Minibinder mutations against a Mucilaginibacter D-lactate dehydrogenase

A threonine on one strand of the target, a D-lactate dehydrogenase from Mucilaginibacter, lay at the centre of the site, with hydrophobic and charged residues nearby. All structures and changes in binding described here were computed, and none was measured.

Target sequence: MKAIAYNTEPFEKEFLAKANQKKHDITLIANPLSDDTINYAAGKEAAIVFTNDGISASFIEKLAGLGIKYIVTCCSETNAIDQEAAVIYGIKISTISTDLLQEKTDNALREIADQTIKNLDLWQQNKSTTKPTPLLKTYQ

Starting binder, 79 residues: GYLLKIDASPYDFFFLYEYLKDKYWDDVLIYQPDYFVLEIEGNVTEEIIKKIVDDVRNSGVAKSISLYRINGDKLEKIL

The predicted pose of the binder on its target:
């Protein structure tokens, strides 16, 4: 899966790169997600946004327009990602606890990296499925 | 490993990062630890790092480059 990771610290990038071991094609940049950097997501399927600021409906629309289908983020409930916009534009979201991101211990950074890679693995596996899932999920 | 500082526009730097990451996928691990800097890790031979520097020079978009070898917590300027 092709992905871009925004607003990552040097040590976060190292843990993420080591956990990924080139399994996914992840571009790891220091720049935050903004109007000036959103176009770097062009040609990517997933965006990883390590910030507490949330992700607006406008940015979700723009990411979807660039081909993003998956987001891993660490938004608080107050600054949450716009989940309604994500549903409208067909984007799947996974949220990592902001408490882990704020700890900055080696164990916390490894856990964040492992969860991020696990989400990309699951989405890549589901993307490769050639048949729809049985209708049992329609009752949830 | 190595740090490669590239003095270029933001868009040209991003293009070079993506280009080098793709071209040297099987040889090295490349990521951006800071603005306008690439870190190059793995089994980086002198031959591979020279090819990377030459590719950046030959791109025509870098105003200057600086190369540092990482020795523990110290940097040795190579270029």
């Amino acid at each position: 899966m092709k992905a871009i990771a925004y607003n990552t610290e040097p040590f976060e990038k190292e843990f993420l790169a080591k956990a990924n071991q080139k399994k996914h094609d992840i571009t790891l940049i220091a720049n935050p997600l903004s109007d000036d950097t959103i176009n770097y997501a062009a040609g990517k399927e997933a965006a990883i946004v390590f910030t507490n600021d949330g992700i607006s409906a406008s940015f979700i629309e723009k990411l979807a327009g660039l081909g993003i289908k998956y987001i891993v983020t660490c938004c608080s409930e107050t600054n949450a990602i716009d989940q309604e916009a994500a549903v409208i534009y067909g984007i799947k979201i996974s949220t990592i606890s902001t408490d882990l991101l704020q700890e900055k211990t080696d164990n916390a950074l490894r856990e964040i990296a492992d969860q991020t890679i696990k989400n990309l693995d699951l989405w890549q596996q589901n993307k490769s499925t050639t048949k729809p899932t049985p209708l049992l999920k329609t009752y949830q | 490993g190595y740090l490669l500082k590239i003095d270029a526009s933001p868009y040209d730097f991003f293009f070079l990062y993506e280009y080098l990451k793709d071209k040297y996928w099987d040889d090295v691990l490349i990521y951006q630890p800071d603005y306008f800097v690439l870190e190059i890790e793995g089994n980086v031979t002198e031959e591979i790092i020279k090819k990377i520097v030459d590719d950046v020079r030959n791109s025509g978009v870098a105003k200057s480059i600086s190369l540092y070898r990482i020795n523990g917590d110290k940097l040795e300027k190579i270029l």

The binder's first helix lay across that threonine, T27, while its second strand paired with the target backbone at L28. Each candidate was made from the current lead, initially the starting binder, and compared with it. All mutations were in the binder.

W25H with L29R made binding much less likely, by the model. W25, in the first helix, had rested against the target's K22 and D25, and L29, in the second strand, against K22. The candidate could not be placed reliably. A smaller ring and a positive charge near that lysine could each have hurt.

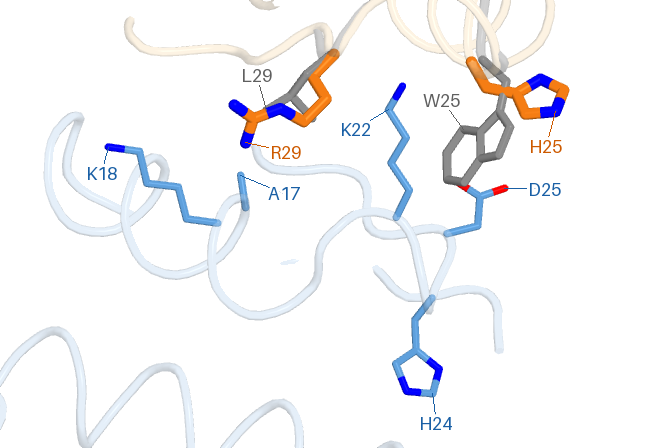
W25H and L29R laid onto the earlier pose near target K22 and D25, with old side chains gray, new ones orange and target residues blue. Only one of the repeated predictions is pictured each time, with dashes for its possible hydrogen bonds; the text follows the consensus of the predictions, so the two can differ.

K21E was predicted to be far less likely to bind. This helix lysine had formed a salt bridge with the target's D25 and leaned on T27. Glutamate would have turned attraction into repulsion, which may be why no dependable complex emerged.

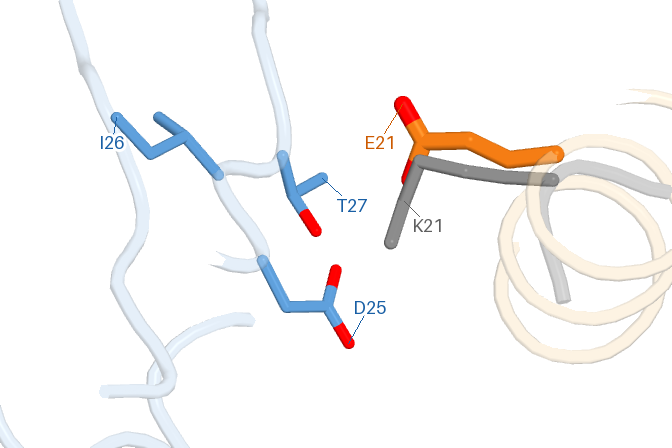
K21E beside target D25, I26 and T27.

With F14D, the modelled chance of binding fell sharply. The helix phenylalanine had covered the target's I4, T27, I29 and Y40, a largely nonpolar patch where a carboxylate would probably be costly to bury. The binder's position became uncertain.

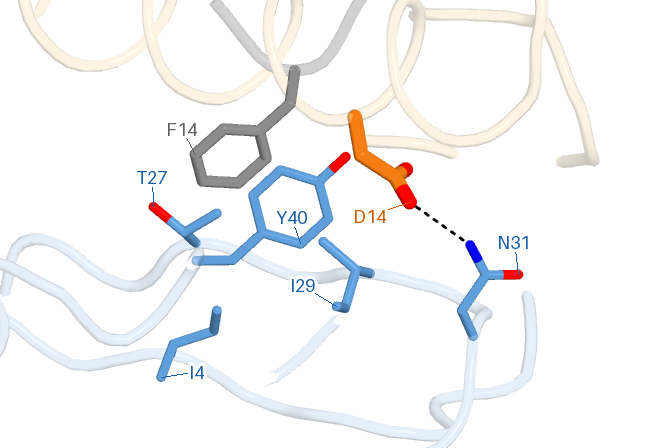
F14D with target I4, T27, I29 and Y40.

Y17Q together with P33I was less likely to bind, according to the model. Y17, in the helix, had lain against the target's T27 and I29 and hydrogen-bonded to the L28 backbone, while loop residue P33 had only grazed the target's P10 and K13. No reliable arrangement was found. The lost tyrosine was the likelier cause, though the pair was not separated.

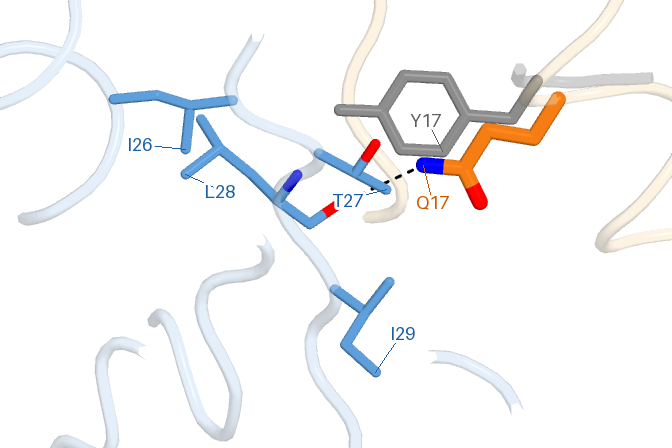
Y17Q near target T27, L28 and I29.

The model rated E18R much less likely to bind. The helix glutamate had hydrogen-bonded to the target's T27 and made a salt bridge with K44. Arginine would have set a positive charge against that lysine, and the candidate had no well-defined placement.

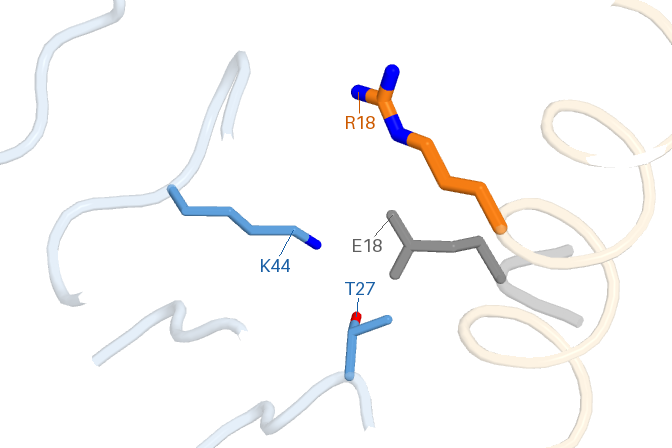
E18R with target T27 and K44.

I30L was more likely to bind, by the model, and became the current lead. In the second strand, isoleucine had made no lasting contact, and leucine only brushed the target's L28. Its neighbours gained more: Y31 added a hydrogen bond to the target's T8 backbone and contact with I29, and Q32 added backbone pairing with A30. The binder's F14 and Y17 left the target's I29, and its L29 left K22. The strand seemed to have settled more favorably.

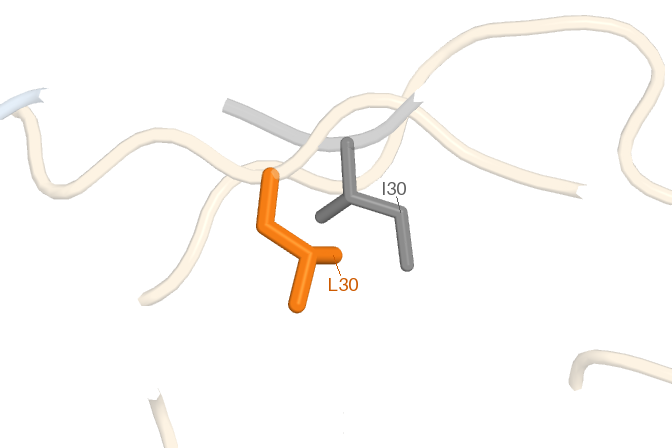
I30L, with no target residue close enough to draw.

Y17T left the binder far less likely to bind in the prediction. Tyrosine had still been touching the target's T27 and bonding to the L28 backbone. Threonine kept a hydroxyl but probably lacked the reach for either role, and no trustworthy complex resulted.

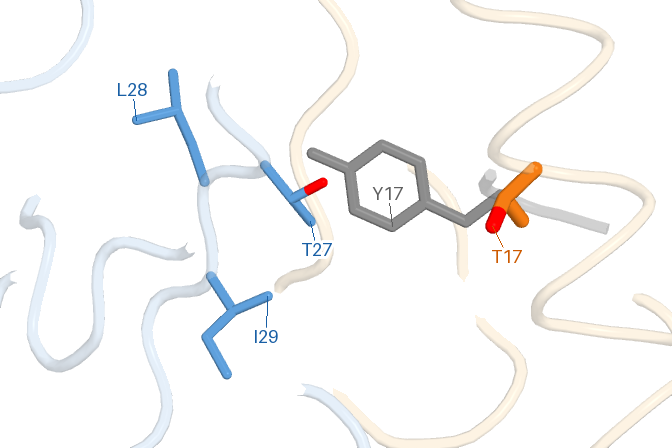
Y17T near target T27, L28 and I29.

For Y31S, predicted binding was also much less likely. This strand tyrosine had bonded to the target's T8 backbone and nestled among P10, K13, L28, I29 and A30. Serine would have left most of that space empty, and the model could not settle on a placement.

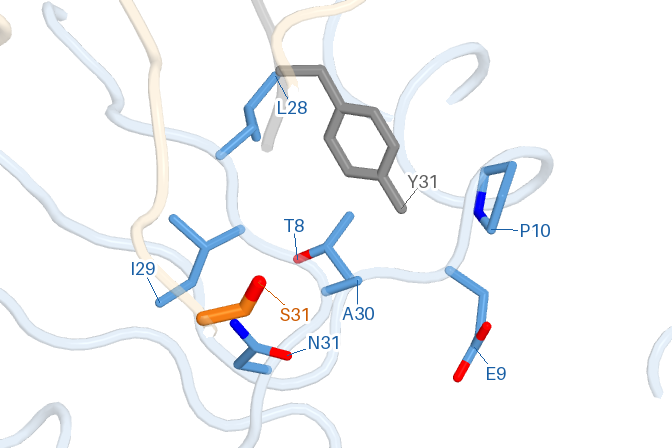
Y31S laid onto the earlier pose near target T8, P10, L28, I29 and A30.

P10Q and F15R together made binding more likely, by the model, and both entered the current lead. Binder P10, in the helix, had scarcely reached the target's Y40. Glutamine lay against that ring and hydrogen-bonded to both Y40 and the D36 backbone, while the binder's Q32 gained a bond to target N31. Position 15 stayed off the interface before and after. The contacts pointed to the glutamine's polar reach, but neither mutation was tried alone.

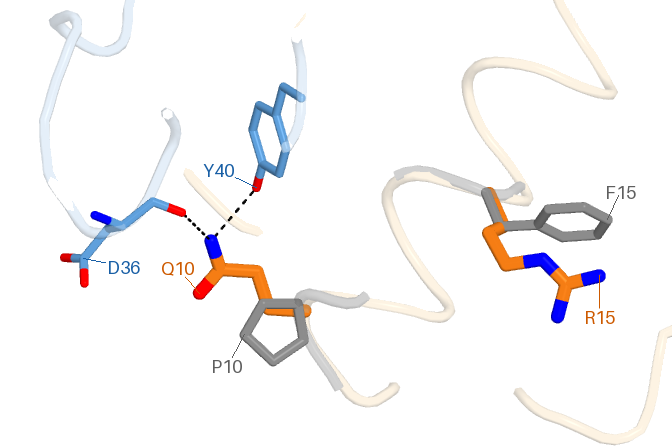
P10Q and F15R, with target D36 and Y40.

F14R came out far less likely to bind in the model. Phenylalanine had been resting on the target's T27 and Y40, and with arginine the complex was poorly defined. Together with F14D, this suggested that the patch tolerated neither charge.

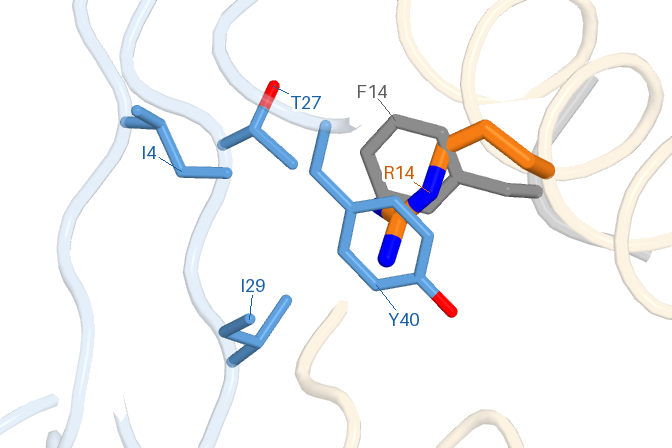
F14R laid onto the earlier pose near target I4, T27, I29 and Y40.

The computed likelihood of binding dropped steeply with E18N. Glutamate's links to the target's T27 and K44 disappeared, asparagine found no persistent partner, and the binder shifted position. Like arginine, the shorter, neutral asparagine lacked the negative charge that this spot appeared to need.

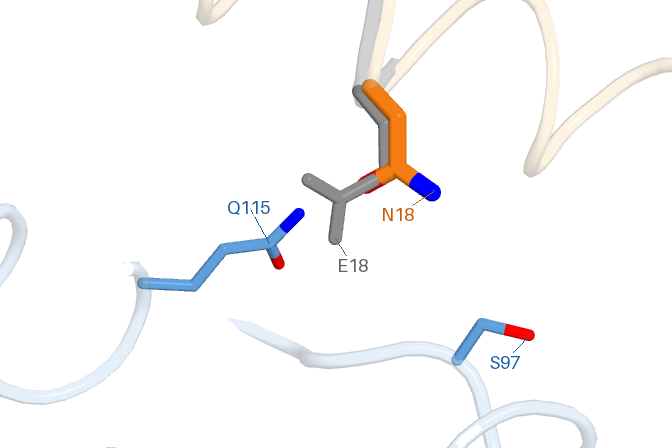
E18N with the old binder laid onto the new pose, near target S97 and Q115.

L75K was much more likely to bind, by the model, and was carried into the current lead. Neither leucine nor lysine at this position in the fifth strand kept any contact with the target, so the interface did not explain the gain. An effect on the binder's own fold or surface charge was possible.

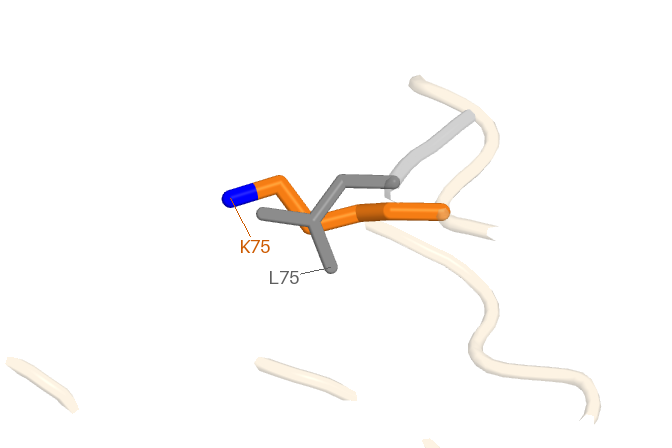
L75K, with no target residue close enough to draw.

Q32R made predicted binding far less likely. This strand glutamine had paired through its backbone with the target's L28 and A30, touched I29 and hydrogen-bonded to N31. The arginine candidate could not be positioned with confidence. Although the backbone atoms were the same, a longer, charged side chain may have disturbed the pairing.

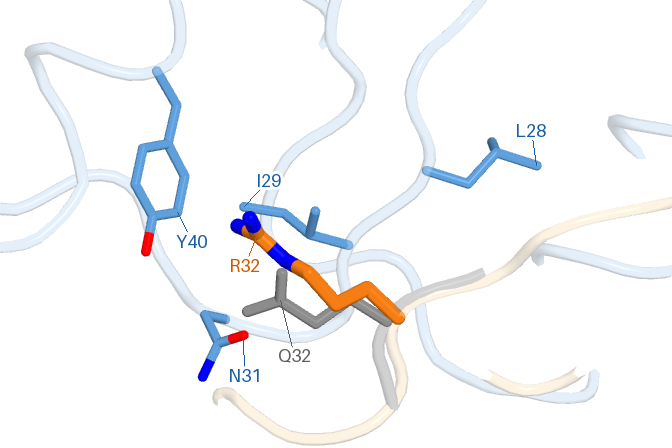
Q32R laid onto the earlier pose near target L28, I29, N31 and Y40.

Combining F14W with Y35V gave a candidate that the model judged much less likely to bind. Tryptophan kept phenylalanine's contact with the target's Y40 but lost T27. In the loop, Y35 had lain against the target's N31 and T37, whereas valine only skimmed N31. The binder's K21 also came near the like-charged target K44. Either an oversized ring or a shortened loop side chain could have been responsible.

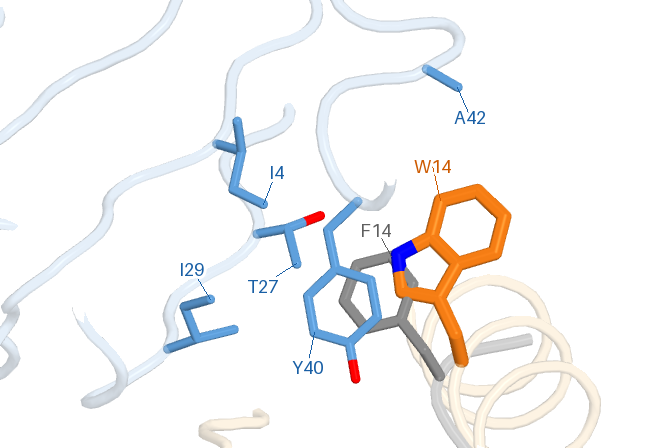
F14W with target I4, T27, I29 and Y40.

D34N, by the model, was far less likely to bind. Aspartate and asparagine in this loop both made only glancing contact with the target's N31, leaving the loss unexplained. The charge may have mattered to the loop's shape.

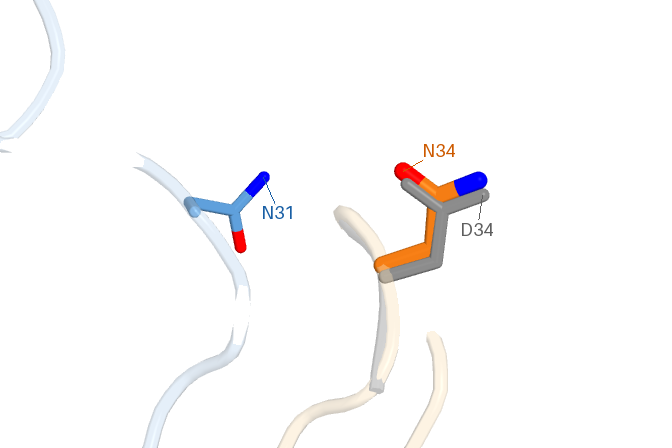
D34N beside target N31.

With Y17A, binding again became much less likely in the model. A methyl group could replace neither the ring against the target's T27 nor the hydrogen bond to the L28 backbone, which probably accounted for the lack of a credible complex.

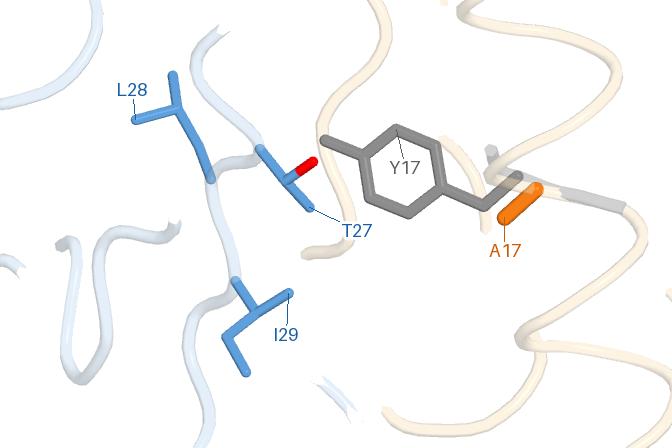
Y17A near target T27, L28 and I29.

K21M greatly lowered the predicted chance of binding. Methionine lay against the target's D25, I26 and T27 but could not form lysine's salt bridge with D25, and the binder's E18 lost its hold on T27. Taken with K21E, this implied that nonpolar contact was no substitute for the positive charge.

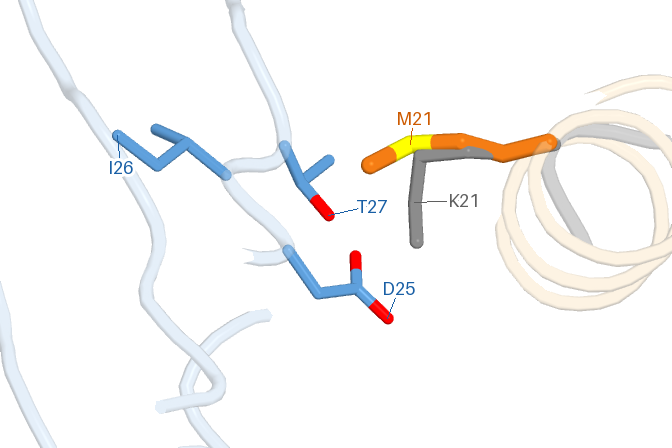
K21M beside target D25, I26 and T27.

Y17S was less likely to bind, by the model. Serine kept none of tyrosine's contacts with the target's T27 and L28. The binder's Q32 also lost its bond to target N31, and its K21 approached target K44. Every replacement tried at position 17 lacked the ring and its reach, though the contacts did not explain why serine cost less than alanine.

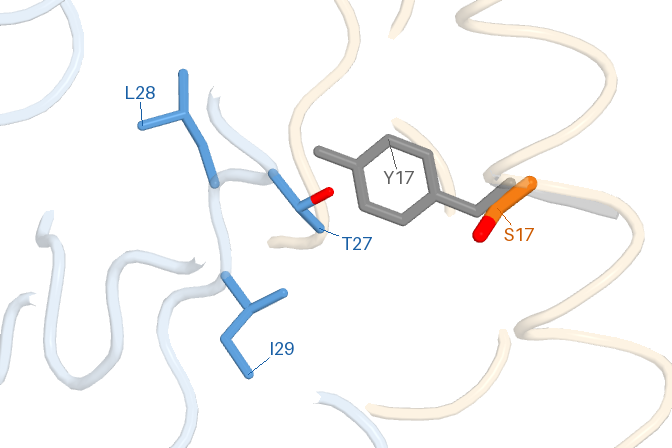
Y17S near target T27, L28 and I29.

The best design overall carried P10Q, F15R, I30L and L75K. By the model it was much more likely to bind than the starting binder, and its interface was predicted with confidence.

Final sequence: GYLLKIDASQYDFFRLYEYLKDKYWDDVLLYQPDYFVLEIEGNVTEEIIKKIVDDVRNSGVAKSISLYRINGDKKEKIL

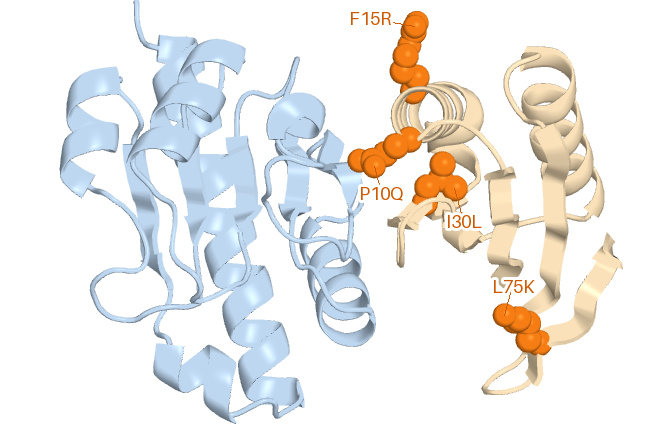
The final complex, with the target pale blue, the binder pale orange and side chains that differ from the start as orange spheres.

The predictions favored a helix that covered the target's T27 with aromatic rings and matched the charges on either side. That meant phenylalanine at binder position 14 against target T27 and Y40, tyrosine at 17 reaching the L28 backbone, glutamate at 18 for K44 and lysine at 21 for D25. Along the second strand, they favored leucine at 30, tyrosine at 31 beside the target's T8 and P10, and glutamine at 32 pairing with L28 and A30. Glutamine at 10, for target D36 and Y40, was supported only jointly with R15, and the case for keeping W25, L29 and Y35 also rested on double mutations. K75 and D34 were preferred for reasons the contacts did not reveal.

The changes to avoid, by the model, were a charge at binder position 14, small side chains at 17 or 31, arginine at 32, and removal or reversal of the charge at 18 or 21. Some charge pairings remained untested: the binder's E39 and E41 formed salt bridges with the target's K13 but lay near its E14, and the binder's D22 sat close to the like-charged target D25.